Our target is a bacterial DUF86 domain-containing protein, with this sequence: MINGVILNKFSVMDEILTELKSLGQITTAQLDQDWKVRRAIERNLQILTEIVTDVCQRLISLSKQSPATTGADAINRCVAIGALSSPEPYRKMIQFRNFIVHRYEKVDTAILVEIINRRLSDFEAFREEISRYVYRMENT

Our starting design is a 63-residue minibinder: MTVREQILEEIESFMDVANAFAKVIADSENGELSEEDFEDMMDYLASLHKDLADSIKSKLANQ

Predicted structure:
């Protein structure tokens, strides 16, 4: 049951990461000139952050704690229970959403480029750490 | 894109982050951001600023 719910979310995460990786290295100029690609990146990254937050909240709930109040709090709590080894880079993975929601134009583009070019592996590391934790939890 | 062009793009992004700090502060002062969102956004900008600076420094060292 625990394994199935998280595995389904990670399946969606893997599909999105495959699609985002297919973009290769991107530039701010490319995103400024292609609103369709930009919107696809924004939506896909938003879904990734929702998965990260949802997985963390589920583990917090299974640890019999009240829900985290923010995504950053959810990450910190997952570190405290031993599901994640460090709050960074995982807090950064979910905090950028506020810029996209509030639409800070030029810096939003810089954020998207940074994530696509250098930070997709953080989502993979998140999946790996959580997977190891769930395995340990189910086998103890 | 040449390494110099990549460095120039990252410098421009670095400047955009600096400007975003000021805008986030102004938006918070105008009541447009919760205290939580303000703190998260400031923390994120500081981290992004550092990452861009490290990337620029690394590219310069490899020239």

The binder lays two helices across a mostly helical site. At one end, the target offers the rings of Phe99, His102 and Tyr104. Further along come its Val107, Ala110 and Val113, with Thr27 and Thr28 to one side and the charged Lys92, Glu114, Arg118 and Arg119 to the other.

All the structures and outcomes here are computed, not measured. Each candidate is made from the running best. Substitutions and numbered positions always refer to the binder, and the residues they touch belong to the target.

## Candidate 1: E9Q+V24W

We begin with the binder's Glu9, which rests on Thr27 and Thr28 and hydrogen-bonds to the Thr28 backbone, and Val24, which touches Tyr104. What E9Q+V24W produces is much weaker predicted binding. Gln9 finds no steady partner, Trp24 meets Phe99, and the whole binder shifts. The large ring may force that move, but we cannot separate the two substitutions. We keep the starting design.

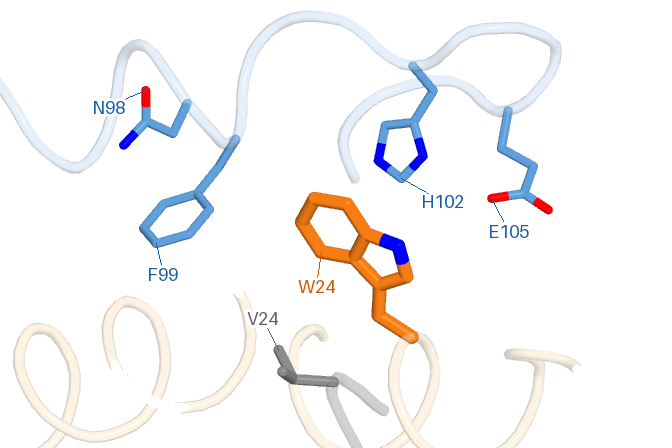
V24W near target Phe99 and His102, with the old binder laid onto the new pose, the old side chain gray, the new one orange and target residues blue. Dashes in these pictures mark polar contacts in a single prediction; a bond that most other predictions lack is treated as absent in the text.

## Candidate 2: E32K+D37E

The binder's Glu32, in the loop, only grazes His102, and Asp37, on the second helix, grazes Asn98 and His102. Compared with the running best, E32K+D37E is predicted to enhance affinity. Lys32 stays at the margin, but Glu37 hydrogen-bonds to His102, probably because its extra methylene supplies the reach. We carry both forward.

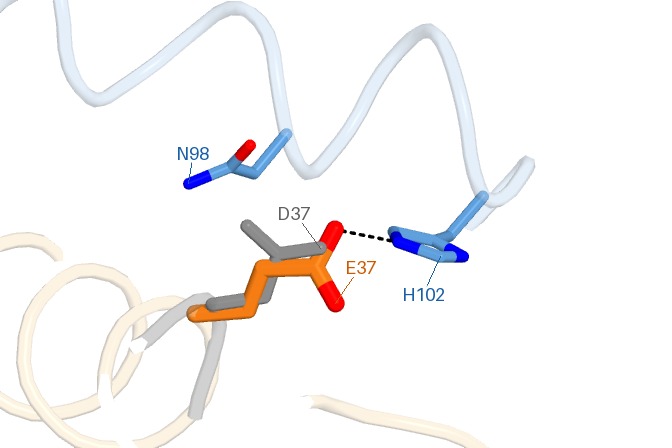
D37E beside target Asn98 and His102.

## Candidate 3: E9D+S13M

On the binder's first helix, Glu9 holds Thr27 and Thr28, while Ser13 scarcely reaches Thr28 and Ala110. The E9D+S13M variant is modelled as the stronger binder. Asp9 keeps the old contacts and adds a hydrogen bond to Thr28, and Met13 spreads across Thr28, Ala110, Val113 and Glu114. Either the added bond or the covering of a largely nonpolar patch could help. Both substitutions stay.

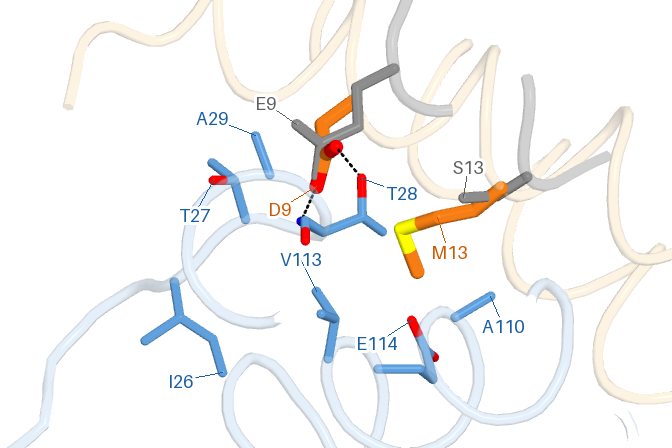
E9D+S13M with target Thr27, Thr28, Ala110, Val113 and Glu114.

## Candidate 4: D9S+E37D

Now take the binder's Asp9 and Glu37, hydrogen-bonded to Thr28 and His102 respectively. What D9S+E37D produces is weaker computed binding. Ser9 has no lasting contact, and Asp37 only brushes Asn98 and His102. Both side chains appear too short for the job.

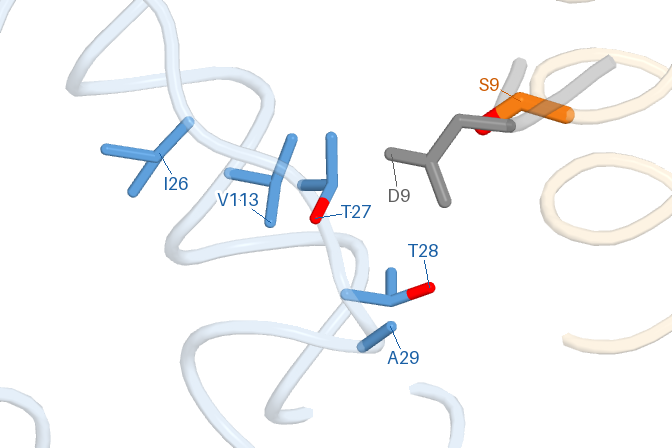
D9S near target Thr27 and Thr28.

## Candidate 5: D51Y+L52K

On the second helix, the binder's Asp51 forms a salt bridge with Arg119, though it sits near the like-charged Glu114. Its neighbour Leu52 grazes Glu114. D51Y+L52K is predicted to reduce affinity sharply. Tyr51 trades the salt bridge for packing and a hydrogen bond with Arg118, and Lys52 adds no contact. Removing an acid and adding a base may be costly beside these arginines.

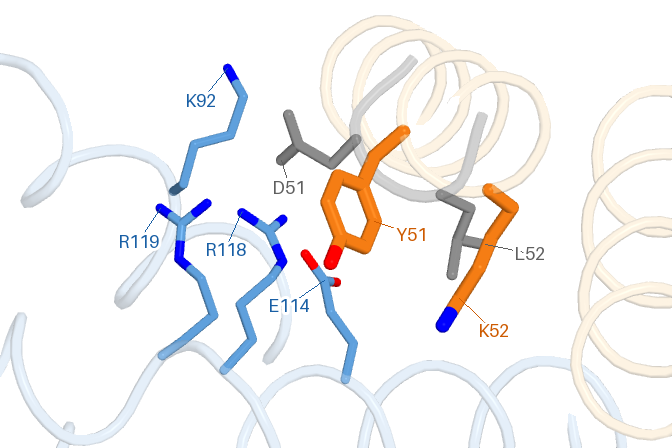
D51Y+L52K among target Lys92, Glu114, Arg118 and Arg119.

## Candidate 6: K23W+L52Y

The binder's Lys23 lies against Tyr104, and Leu52 is only just in reach of Glu114. The K23W+L52Y variant is predicted to be much the weaker binder. Trp23 stays on Tyr104, while Tyr52 packs against Ala110, Glu114 and Arg118 and hydrogen-bonds to the target's backbone. But the binder's Met13 loses Glu114, and its Asp9 loses Thr27. Perhaps the added bulk displaces more useful contacts.

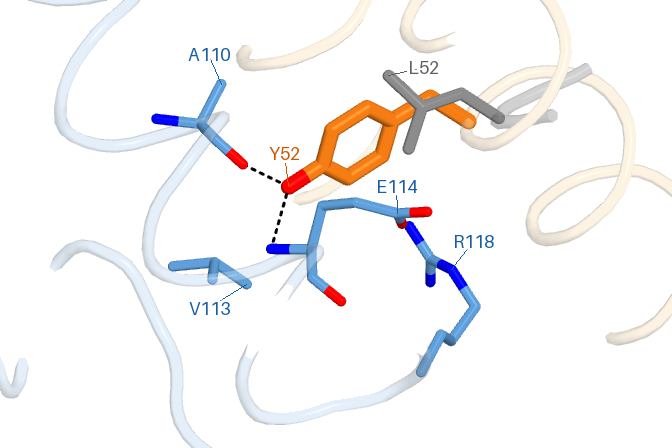
L52Y with target Ala110, Val113, Glu114 and Arg118.

## Candidate 7: M1H+M41Q

Met1, at the binder's tip, touches Gln25 and Thr27. Its Met41, on the second helix, nestles among Asn98, Phe99, His102 and Tyr104. What M1H+M41Q produces is far weaker predicted binding. The binder cannot be placed reliably, so we have no new contacts to interpret. A polar amide plausibly suits that aromatic cluster poorly, though His1 may contribute.

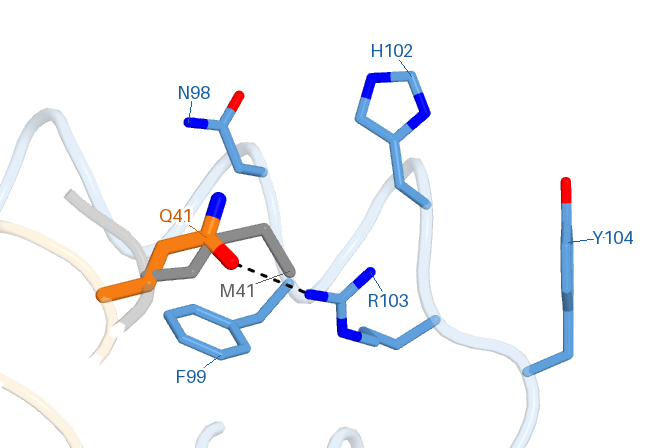
M41Q with target Asn98, Phe99, His102 and Tyr104.

## Candidate 8: M13I+E36D

The binder's Met13 spans Thr28, Ala110, Val113 and Glu114, while Glu36 skims Thr70. Against the running best, M13I+E36D is expected to reduce affinity greatly. Asp36 settles on Thr70, but Ile13 retains only Ala110, and positions 1 and 9 lose contacts with Thr27. Being hydrophobic seems insufficient at position 13, where a shorter, branched side chain lacks methionine's reach.

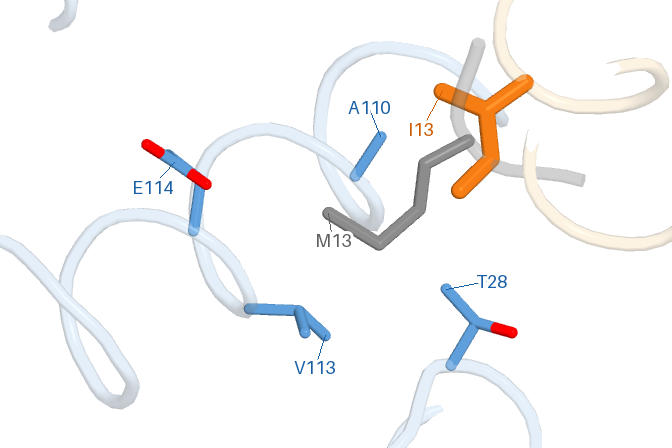
M13I facing target Thr28, Ala110, Val113 and Glu114.

## Candidate 9: E12K+K23M

On the first helix, the binder's Glu12 grazes Thr28 and Lys23 leans on Tyr104. The E12K+K23M variant is computed to be the stronger binder. Lys12 remains peripheral, Met23 keeps Tyr104, and the binder's Asp27 now packs against that ring too. Methionine may suit an aromatic neighbour, but such small changes do not clearly explain the gain. Both substitutions join the running best.

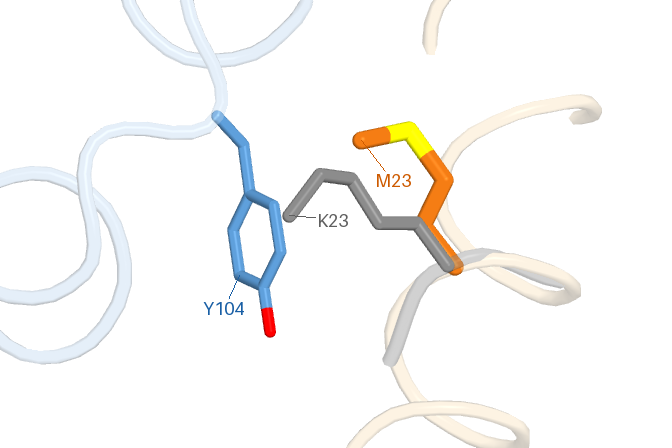
K23M beside target Tyr104.

## Candidate 10: A46I+A53G

Neither Ala46 nor Ala53, on the binder's second helix, has a steady contact with the target. What A46I+A53G produces is essentially unaltered predicted binding. The new residues also stay clear of the target, which probably explains the tolerance. We leave the running best as it is.

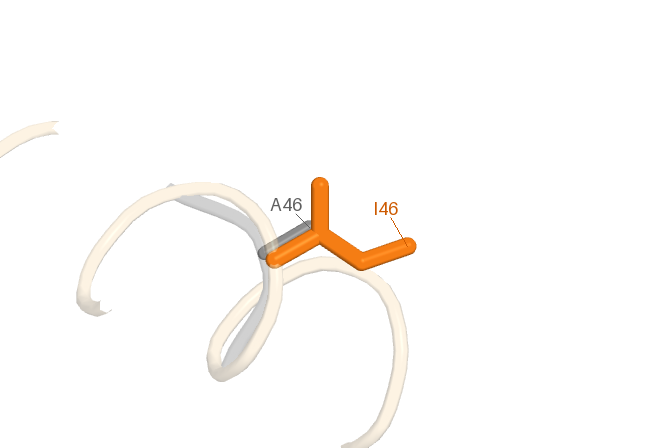
A46I, with no target residue close enough to draw.

## Candidate 11: V3E+L48S

The binder's Val3 has no regular partner, while Leu48, on the second helix, rests against Glu114. V3E+L48S is predicted to reduce affinity. Glu3 stays out of contact, and Ser48 hydrogen-bonds to Glu114. That bond has to compete with water, and may not repay the loss of leucine's packing.

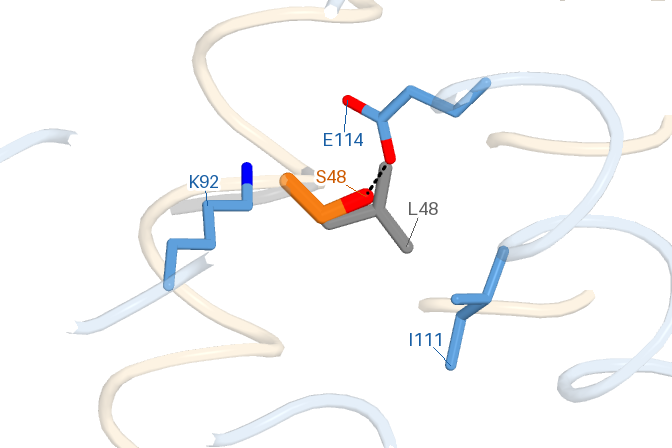
L48S near target Lys92, Ile111 and Glu114.

## Candidate 12: A46I+L48S

Here the binder's Leu48, against Glu114, changes together with Ala46, which lies off the interface. The A46I+L48S variant is modelled as the weaker binder. Ser48 again bonds to Glu114, and Ile46 makes no steady contact. Since A46I was tolerated alongside A53G, and both candidates with L48S fall behind, losing the leucine is the likely cause.

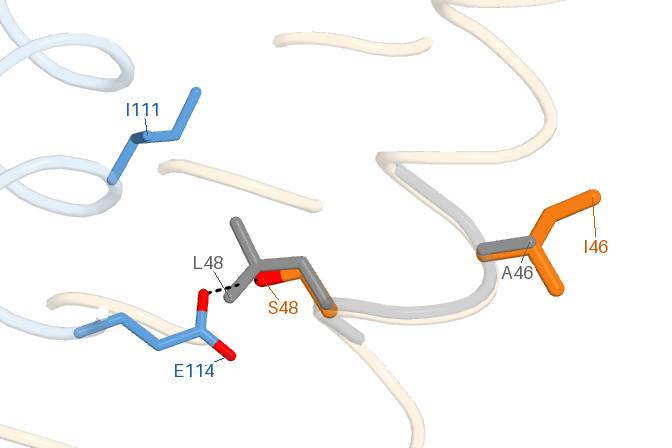
A46I+L48S with target Ile111 and Glu114.

## Candidate 13: M23E+D27E

The binder's Met23 and Asp27 both touch Tyr104, and Asp27 hydrogen-bonds to it. What M23E+D27E produces is much weaker computed binding. Both glutamates leave Tyr104 for salt bridges with Arg103, and Glu23 comes near the target's like-charged Asp108. Contacts with Lys106 and Val107 also go. The new salt bridges seem a poor exchange for that packing.

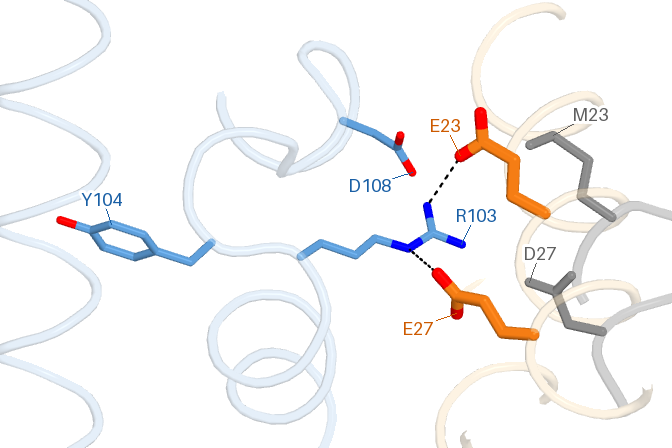
M23E+D27E around target Arg103, Tyr104 and Asp108.

## Candidate 14: A20V+S55E

Ala20, on the binder's first helix, sits against Val107, and Ser55, on the second, hydrogen-bonds to Arg118. A20V+S55E is predicted to reduce affinity by a wide margin. Val20 touches Tyr104 as well as Val107, while Glu55 lies against Arg118 without the hydrogen bond. Crowding at position 20 or the lost bond could be responsible; the contacts don't settle it.

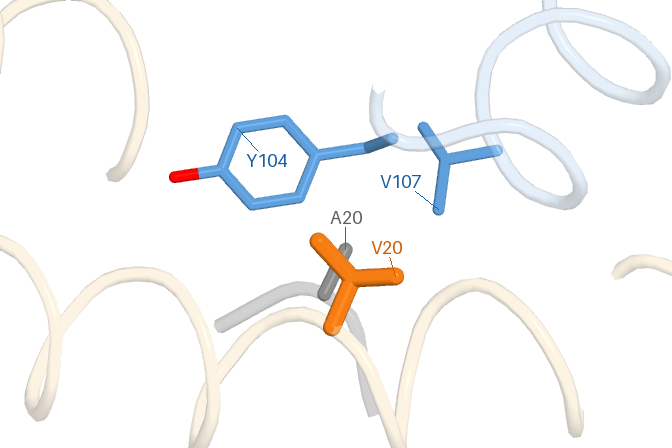
A20V beside target Tyr104 and Val107.

## Candidate 15: M13S+E37D

This pair restores two starting residues, replacing the binder's Met13, on the patch around Ala110, and Glu37, bonded to His102. The M13S+E37D variant is expected to be the weaker binder. Ser13 and Asp37 make only glancing contacts, which again suggests that reach matters at one or both positions.

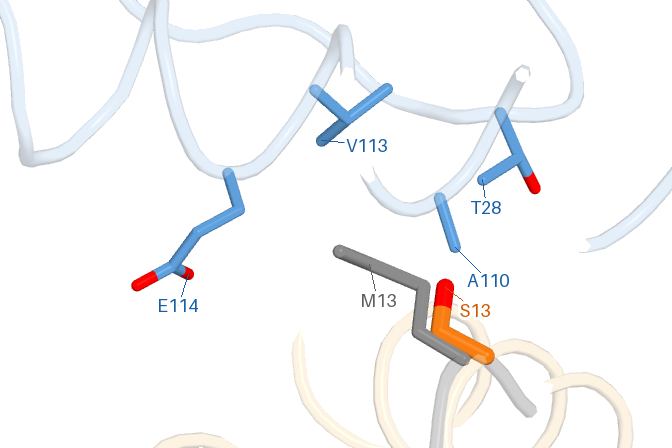
M13S facing target Thr28, Ala110, Val113 and Glu114.

## Candidate 16: M1Q+D9S

The binder's Met1 covers Gln25 and Thr27, and Asp9 grips Thr27 and Thr28. What M1Q+D9S produces is far weaker predicted binding. Gln1 hardly reaches Thr27, and Ser9 again has no steady partner. Together, the substitutions probably release this end of the first helix from the target.

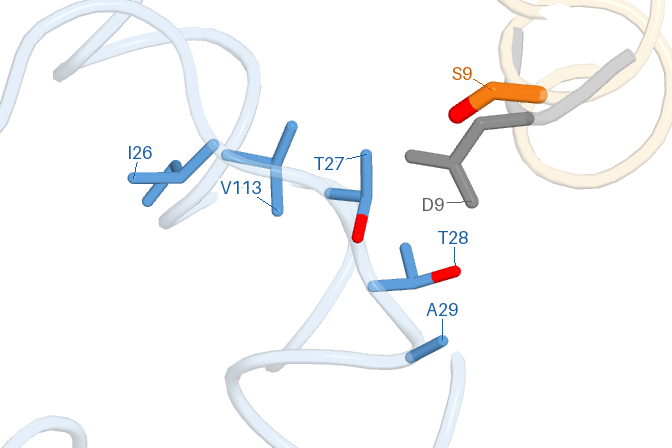
D9S alongside target Ile26, Thr27, Thr28 and Ala29.

## Candidate 17: M23K+L33I

The binder's Met23 touches Tyr104, and Leu33, in the loop, touches His102. M23K+L33I is predicted to roughly preserve affinity. Each new residue keeps the same partner, although packing is lost at positions 27 and 41. Lysine's hydrocarbon stem may stand in for methionine, so we should hesitate to credit Met23 alone for the gain in candidate 9. The running best stays.

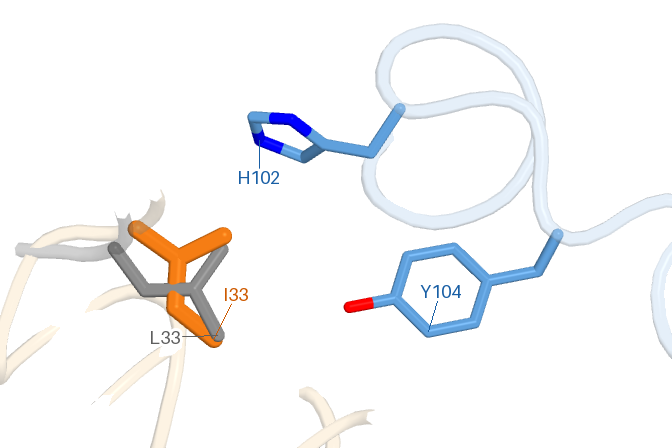
L33I near target His102 and Tyr104.

## Candidate 18: D27M+M41Y

The binder's Asp27 hydrogen-bonds to Tyr104, and Met41 sits among Asn98, Phe99, His102 and Tyr104. The D27M+M41Y variant is modelled as by far the weaker binder. Met27 has no stable contact, Tyr41 keeps only Phe99, and positions 24, 33 and 37 lose their hold on Tyr104 or His102. A rigid ring may not fit where methionine bends, and losing Asp27's bond could add to the cost.

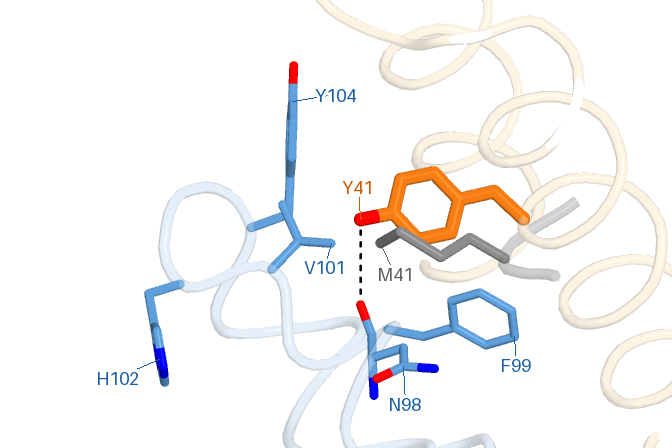
M41Y among target Asn98, Phe99, His102 and Tyr104.

## Candidate 19: K12Q+D51W

The binder's Lys12 grazes Thr28, and Asp51 pairs with Arg119. What K12Q+D51W produces is weaker computed binding. Gln12 has no steady contact, and Trp51 lies against Arg118. As with tyrosine here, an aromatic contact appears not to make up for the salt bridge. Neither substitution is kept.

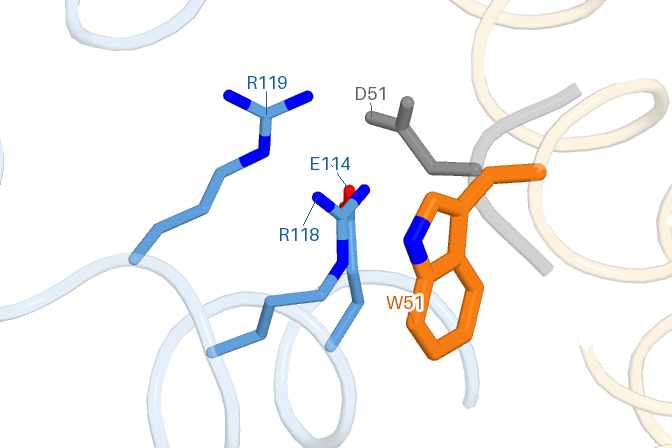
D51W near target Glu114, Arg118 and Arg119.

## The final design

Our best design overall carries E9D+E12K+S13M+K23M+E32K+D37E. It is predicted to bind far better than the start, and its interface is modelled with confidence. Here is its sequence: MTVREQILDEIKMFMDVANAFAMVIADSENGKLSEEEFEDMMDYLASLHKDLADSIKSKLANQ

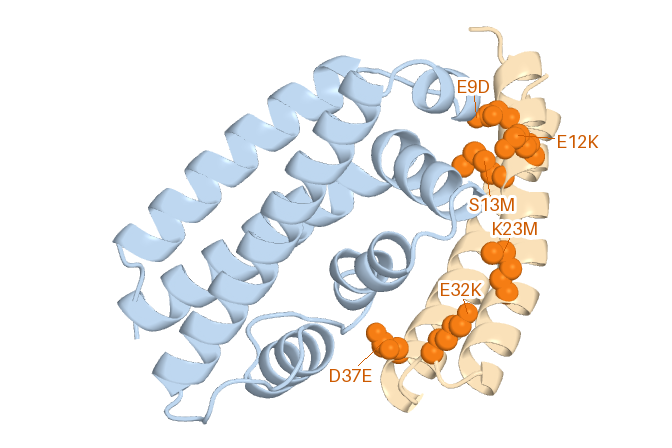
The whole final complex, with the target pale blue, the binder pale orange and the side chains that differ from the start as orange spheres.

So what does this target want? Substitutions came in pairs, so the answer for any one position is an inference. On the binder's first helix, the predictions favor aspartate at position 9, hydrogen-bonded to the target's Thr28, and a long, flexible methionine at 13, covering Ala110 and Val113. Methionine at position 1 appears to help hold that end against Gln25 and Thr27.

Around the target's aromatic cluster, they favor methionine at 41, glutamate at 37 to reach His102, and aspartate at 27 to bond with Tyr104. Position 23 seems to accept methionine or lysine, while 20 and 24 fare best with their compact alanine and valine. Along the charged edge, they favor leucine at 48 against Glu114, an acid at 51 for Arg119, and perhaps serine at 55 for Arg118. The binder's Tyr44 also packs broadly, but no candidate tests it.

The predictions disfavor serine at 9, 13 or 48, isoleucine at 13, glutamates together at 23 and 27, glutamine or tyrosine at 41, and large rings at 24, 51 or 52. Several of these make new contacts while existing ones disappear. What the predictions favor is a side chain that reaches its partner and leaves the neighbouring contacts in place.